Varying a minibinder against arsenate reductase

The starting design was a three-helix minibinder of 85 residues, modelled against a mostly helical patch of arsenate reductase and the loops beside it.

Target sequence: MITIYHNPRCSKSRETLALIETLNTTGAPVNVVEYLKTPPTVEELETLHHQLGRPMRDMLRDGEEPYKTLDLGRAELTDAEAYAAIAAHPILLQRPIVVYRGKAAIGRPPEAVRALFE

Starting binder sequence: GEEERLDEEYDEIRREFERLREENEDNPEVQELFRRFNEREYGLLRPWARNAPFDPEAYLELLRKKLAVQKEFLPQIRAAVARGQ

Predicted complex (target, then binder):
Amino acid sequence: MITIYHNPRCSKSRETLALIETLNTTGAPVNVVEYLKTPPTVEELETLHHQLGRPMRDMLRDGEEPYKTLDLGRAELTDAEAYAAIAAHPILLQRPIVVYRGKAAIGRPPEAVRALFE
Amino acid sequence: GEEERLDEEYDEIRREFERLREENEDNPEVQELFRRFNEREYGLLRPWARNAPFDPEAYLELLRKKLAVQKEFLPQIRAAVARGQ
């Protein structure tokens, strides 16, 4: 199953979904998660972070209001604090994120997700 | 670089589009313009997505065209909003 954490108002998210549909030559089921409507849990975010294999800050959008009000730019921010912030304020989640076969990629640029299909 | 500049400019107009769309949900002329805008943008996405392997210049051209489509629709949407006042 391919999962995409999707925001339909985000151009990179729409581009990445279109690209997945062409990369999905085997017809694997595609699970589109609108994370602003169905926020990921802390447990789901921890799993996603491990599947991504990138620094936790790559999952955070530093231009969003909760980033400033919760002071998420501070050097001592823990992973647990970041997961809790995203779960409470899902707008903070970097998007799109695609999960396939136990690995994840951020679709910025969209072609970064090709590695999941190789 | 140019990709970042195009993305930033696109996002500025996107935020205005979101506000205008939400504030004018009951204005059929405005909503029809957003429907046409979405059709135009999707028409750019589909051919680009089908052109594998990745071509950085083709992607940059997609970003330029997406911004151009926003700039084409913005004044029309603003005018339709003003007519509905």

The binder's first helix lay by the target's Arg9, Ser11 and Lys12, while its second ran along the target helix bearing Arg14, Glu15, Ala18 and Thr22. A binder loop reached target Glu111, and the third helix met target Ser11, Lys12, Glu15 and Pro110. All structures and outcomes here came from computation, and none was measured in an experiment. Each candidate was made from the best design so far, the incumbent, and compared with it.

With K66I, the first candidate was predicted to grip the target more loosely than the starting design. Lys66, on the binder's third helix, had made a hydrogen bond to target Ser11 and a salt bridge with target Glu15. Isoleucine can form neither, which may explain the loss, although the model could not place it reliably. The mutation was dropped.

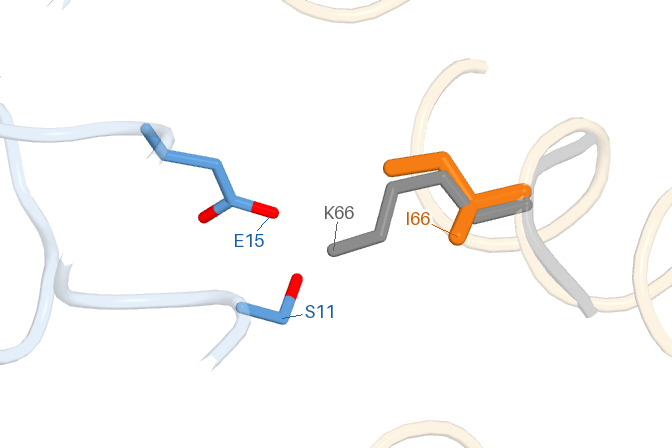
K66I is shown near target Ser11 and Glu15, with the variant laid onto the earlier design's pose, the old side chain gray, the new one orange and target residues blue. The close-ups each come from a single predicted structure, whose polar contacts are dashed; only those that persist from model to model count as bonds in the text.

Carrying R14E, the binder was predicted to bind far better than the incumbent. Its own Arg14, on the first helix, had sat close to target Arg95, putting two positive charges together. Glutamate removed that pairing and formed a salt bridge with the target's Arg14. Trading repulsion for attraction apparently outweighed the loss of a bridge between binder Glu22 and target Arg9, and this candidate became the incumbent.

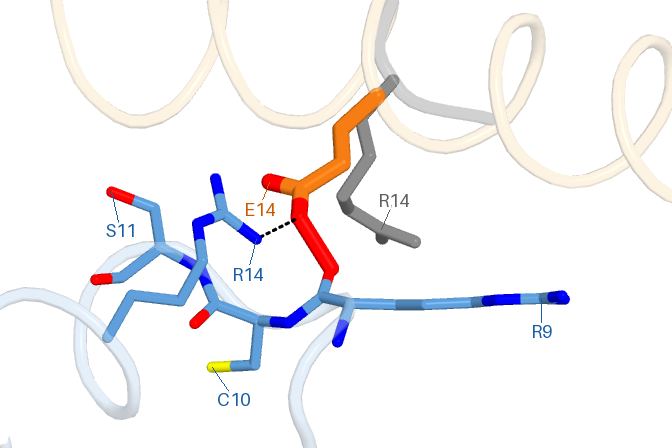
R14E is shown beside target Arg9, Cys10, Ser11 and Arg14.

For the E14I variant, modelled engagement of the target waned sharply. Binder Glu14 gave up its salt bridge with target Arg14, and the isoleucine only grazed target Arg9. Since isoleucine is uncharged, this suggested that glutamate contributed something beyond the removal of a positive charge. Glu14 stayed.

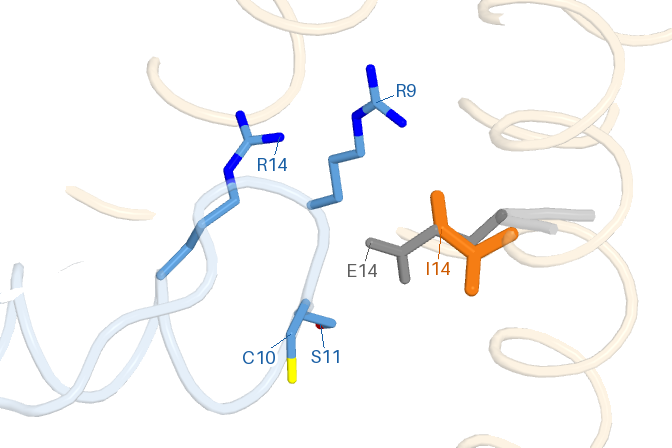
E14I is shown with target Arg9, Cys10, Ser11 and Arg14.

Calculations indicated that F54Y was roughly neutral toward complex formation. Phe54, in a binder loop, had rested against target Glu111, and tyrosine did the same, with no evident partner for its added hydroxyl. Elsewhere, binder Trp48 gained contact with target Leu19, while binder Ala49 lost a backbone hydrogen bond to target Thr22. The incumbent kept its phenylalanine.

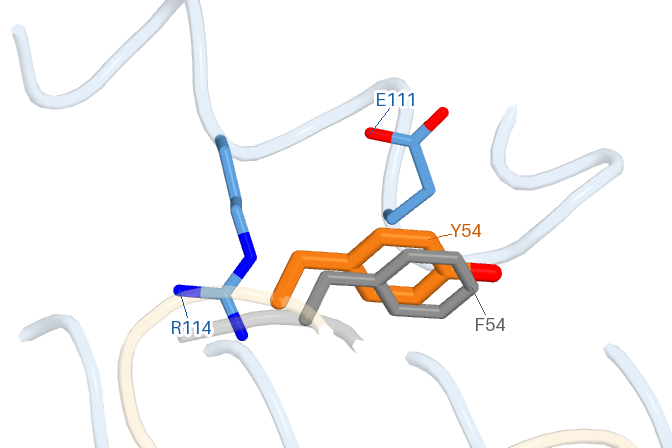
F54Y is shown near target Glu111 and Arg114.

Given E41M, the model expected greatly diminished binding. Glu41, on the binder's second helix, had formed a salt bridge with target Arg14, the same arginine that binder Glu14 engaged. Methionine is flexible but offers no charge to that partner, and its placement in the complex was uncertain. The missing bridge was the likely cause, and the mutation was set aside.

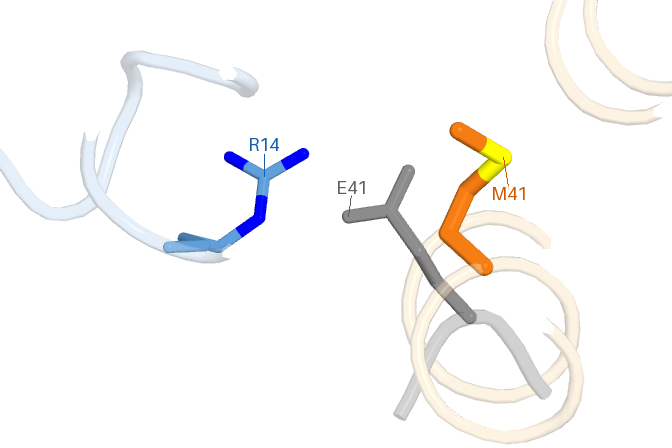
E41M is shown next to target Arg14.

Introducing E14I and E41D together lowered the binder's predicted affinity. Ile14 again lost the bridge to target Arg14 and merely brushed target Arg9, whereas the shorter acid at binder position 41 kept its own bridge to target Arg14. Binder Lys66 gained packing against target Glu15, and binder Tyr10 lost its hydrogen bond to target Arg14. The drop was smaller than with E14I alone, hinting that aspartate was acceptable at 41, though it was never tried by itself. Neither mutation was kept.

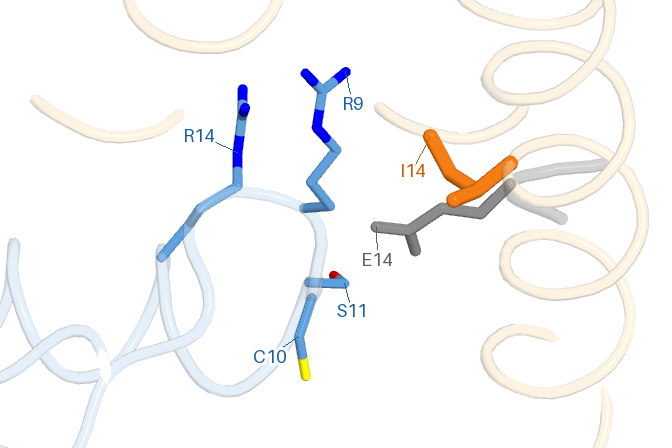
E14I, one of the two mutations in this candidate, is shown with target Arg9, Cys10, Ser11 and Arg14.

Once F54H was made, the binder was expected to grip about as tightly as the incumbent. The loop's phenylalanine had leaned on target Glu111, while the smaller, more polar histidine made only glancing contact with target Glu111 and Arg114. Neighbouring binder Pro53 picked up contact with target Leu19. Together with the tyrosine result, this suggested that the type of ring mattered little here. Phe54 remained.

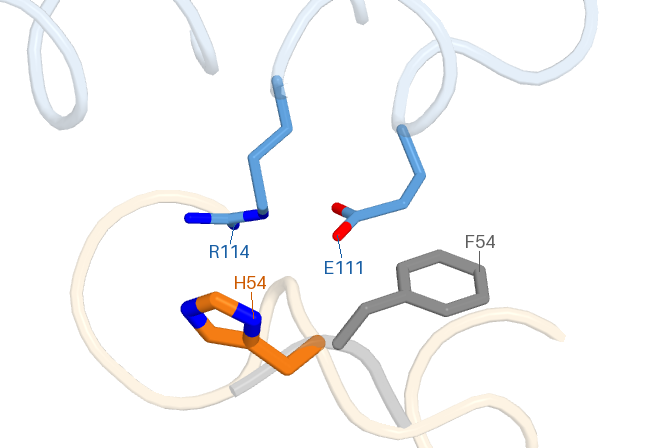
F54H is shown beside target Glu111 and Arg114.

Carrying R21E and N38D, the binder bound better than the incumbent in the prediction. Arg21, on its first helix, had been near the similarly charged target Arg9, and Glu21 now lay against that arginine and formed a salt bridge. On the second helix, Asn38 had lacked a consistent target contact, and Asp38 bridged to the same Arg9. Binder Glu14, Pro53 and Phe54 also gained packing against target Cys10, Leu19 and Leu23, respectively. Flanking the arginine with acids plausibly drove the gain, but neither mutation could be credited alone. Both passed into the new incumbent.

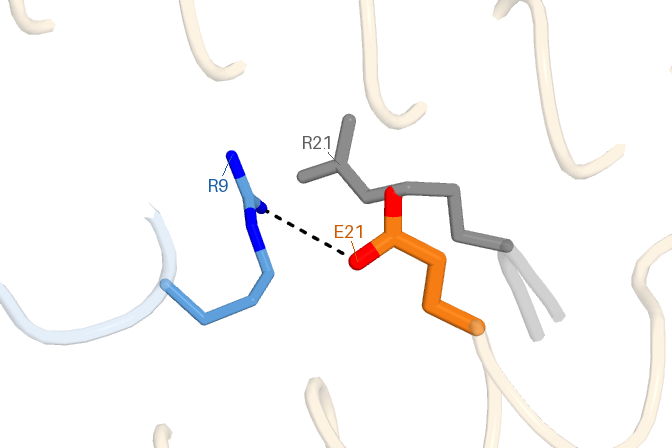
R21E, one of the two mutations in this candidate, is shown with target Arg9.

With Y10I, predicted engagement of the target persisted essentially unchanged. Tyr10, on the binder's first helix, had packed against target Ser11, which isoleucine scarcely reached. That packing seemed to add little, and the incumbent stood.

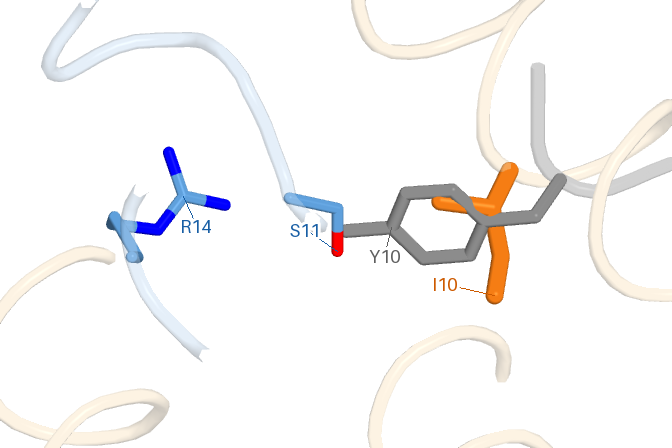
Y10I is shown near target Ser11 and Arg14.

According to the calculations, Y10S neither clearly favored nor disfavored the complex. Serine, too, kept only a faint touch on target Ser11 where the ring had rested. Meanwhile binder Glu14 gained a hydrogen bond to target Ser11, and binder Glu18 gained one to target Asn7. These may have compensated, but both substitutions suggested that position 10 did not need a ring. With no gain, Tyr10 was retained.

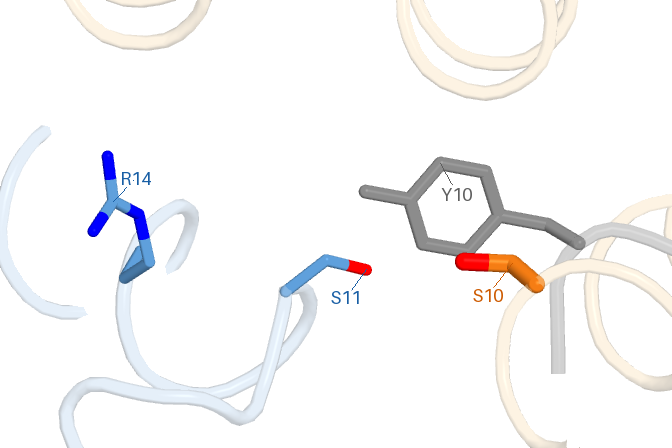
Y10S is shown near target Ser11 and Arg14.

Given Y59E, the model expected weaker binding. Tyr59, on the binder's third helix, had hydrogen-bonded to target Lys12 and Glu15 and packed against target Glu15 and Pro110. Glutamate held no lasting contact, perhaps because it lacked the ring's reach and brought a negative charge toward target Glu15. Binder Glu18 gained a hydrogen bond to target Asn7, but binder Asp7, Ala49 and Phe54 lost their respective links to target Lys12, Thr22 and Leu23. The tyrosine stayed.

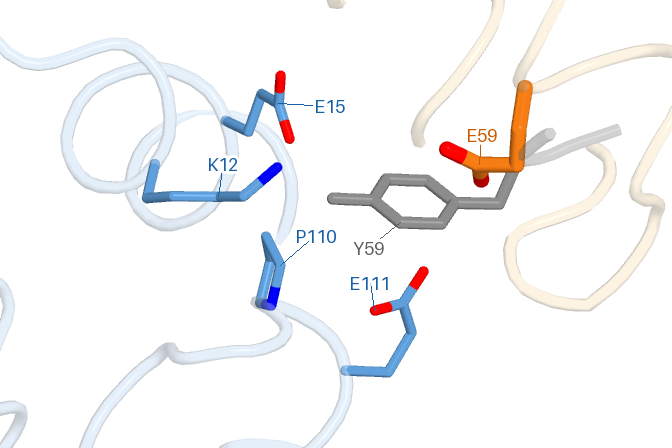
Y59E is shown among target Lys12, Glu15, Pro110 and Glu111.

Introducing F37L into the second helix lowered the computed affinity. Neither phenylalanine nor leucine touched the target consistently, and the only new contact was a salt bridge from binder Asp11 to target Arg108, so the contacts did not explain the result. The larger ring may have supported the binder's own fold. Phe37 was kept.

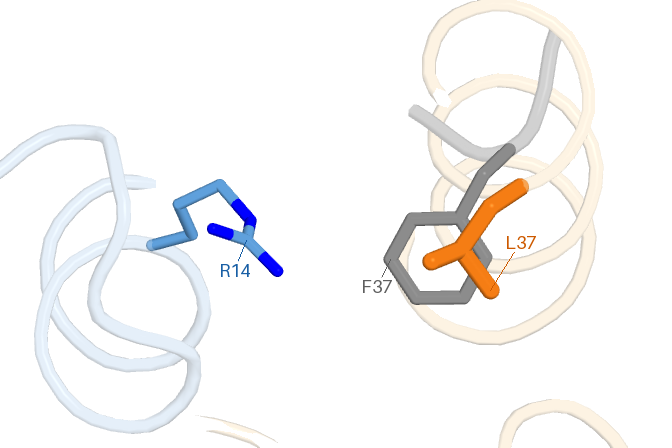
F37L is shown with target Arg14.

Once L45I was made, the binder was predicted to grip more tightly than the incumbent. Leu45, on its second helix, had lain against target Arg14 and Glu15, whereas isoleucine packed against Glu15 alone. Binder Trp48 gained contact with target Pro110, and binder Leu62 with target Glu15. Isoleucine branches closer to the backbone, and that shape may have let the surrounding side chains settle onto the target. This candidate became the incumbent.

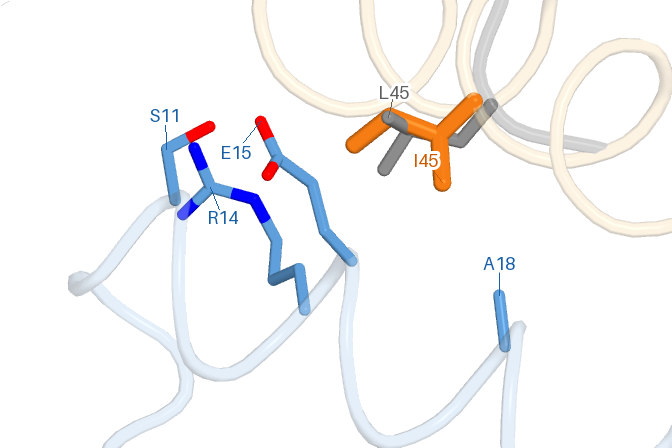
L45I is shown beside target Ser11, Arg14, Glu15 and Ala18.

Carrying E21Q, the binder was expected to bind much like the incumbent. The salt bridge from binder Glu21 to target Arg9 gave way to a hydrogen bond and packing with the same arginine. A neutral polar partner thus seemed sufficient, at least with binder Asp38 present. Glu21 was left in place.

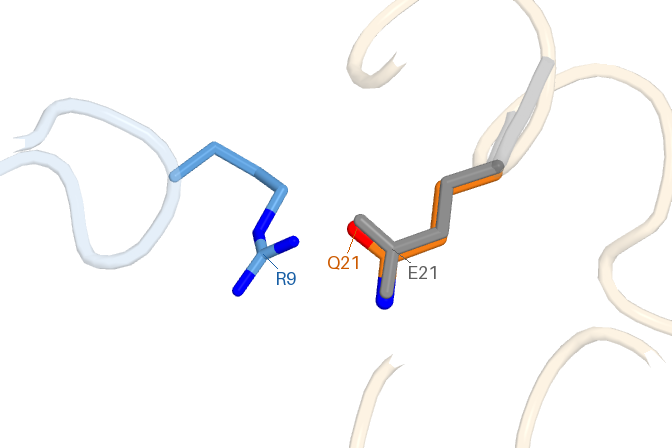
E21Q is shown next to target Arg9.

For the I45N variant, computed engagement fell steeply. Binder Ile45 had packed against target Glu15, but asparagine only skimmed target Arg14, Glu15 and Ala18. Binder Glu41 lost a hydrogen bond to target Ser11, binder Tyr42 lost its packing on target Arg14, and binder Lys66 now neared the positive charge of target Arg14 instead of Lys12. Hydrophobic bulk at 45 probably helped seat this whole region, and the isoleucine stayed.

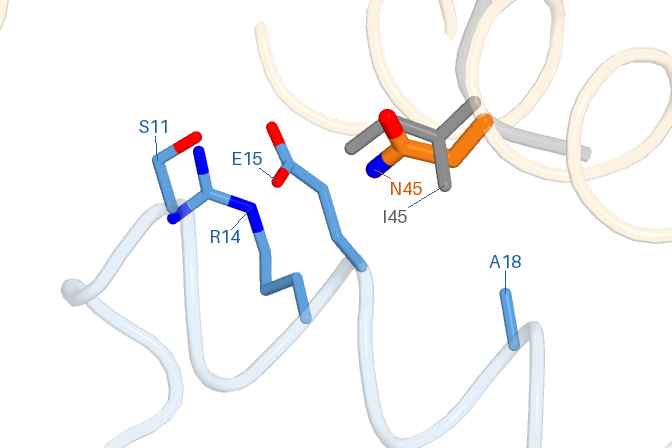
I45N is shown beside target Ser11, Arg14, Glu15 and Ala18.

Calculations indicated that K66H disfavored complex formation. Binder Lys66 had hydrogen-bonded to target Ser11 and both packed and formed a salt bridge with target Glu15, though it sat near the positive target Lys12. Histidine avoided that charge pairing but made only a hydrogen bond to Glu15, and binder Glu41 also lost its bond to target Ser11. The short, rigid ring may have been unable to span both partners. The mutation was dropped.

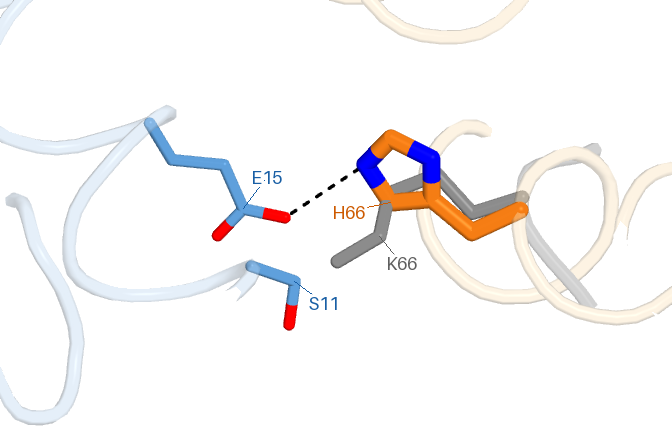
K66H is shown with target Ser11 and Glu15.

Given E3K, the model expected essentially unaltered binding. Near the start of the binder's first helix, glutamate and lysine alike made only slight contact with target Pro109, so the charge reversal probably had little to act on. Binder Tyr10 lost its hydrogen bond to target Arg14 at no evident cost. The incumbent stood.

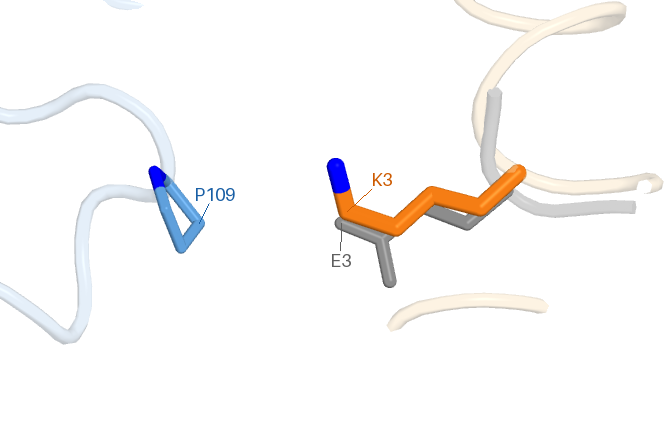
E3K is shown near target Pro109.

Introducing K66Q kept the predicted affinity about level. Glutamine gave up lysine's salt bridge and packing with target Glu15, along with the unfavorable charge near target Lys12, but it hydrogen-bonded to both target Ser11 and Glu15. Binder Ile45 also gained contact with target Arg14. Set beside isoleucine and histidine at position 66, this suggested that reaching both polar partners mattered more than carrying a charge. Lys66 was retained.

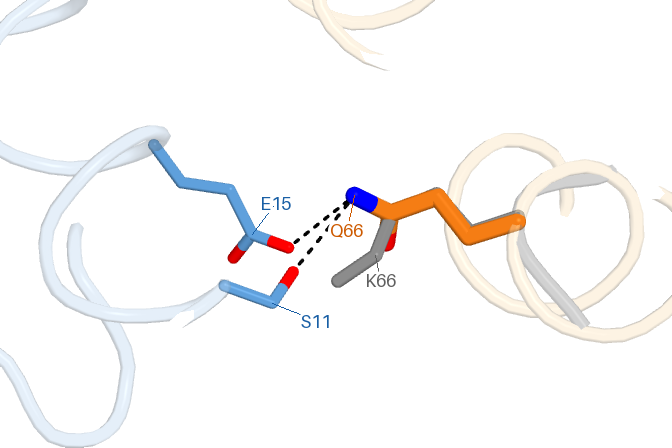
K66Q is shown with target Ser11 and Glu15.

The best design of the series carried R14E, R21E, N38D and L45I. It was predicted to bind far better than the start, and its interface was modelled with confidence.

Final binder sequence: GEEERLDEEYDEIEREFERLEEENEDNPEVQELFRRFDEREYGLIRPWARNAPFDPEAYLELLRKKLAVQKEFLPQIRAAVARGQ

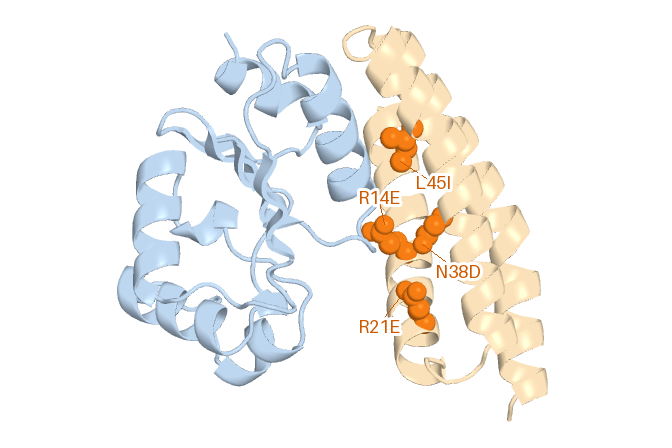
The whole final complex is shown with the target in pale blue, the binder in pale orange and the side chains that differ from the start as orange spheres.

Above all, the predictions favored acidic side chains facing the target's Arg9, Arg14 and Arg95. In the final model, binder Glu21 and Asp38 bridged to target Arg9, binder Glu41 to target Arg14, and binder Glu18, which was never varied, to target Arg95. Glutamine served about equally at binder position 21. Glutamate was strongly preferred over arginine or isoleucine at binder position 14, although in the final model it lay against target Cys10 and hydrogen-bonded to the backbone of target Ser11 in place of its earlier salt bridge.

Around target Glu15, the predictions favored close packing combined with hydrogen bonds: isoleucine at binder position 45, tyrosine at 59, and lysine or glutamine at 66 to reach target Ser11 as well. They also preferred phenylalanine to leucine at 37, while binder positions 3, 10 and 54 tolerated the changes tried. They argued against placing arginine opposite the target's arginines, putting hydrophobic residues at binder positions 14, 41 or 66, and swapping the packing side chains at 45 and 59 for smaller polar or acidic ones.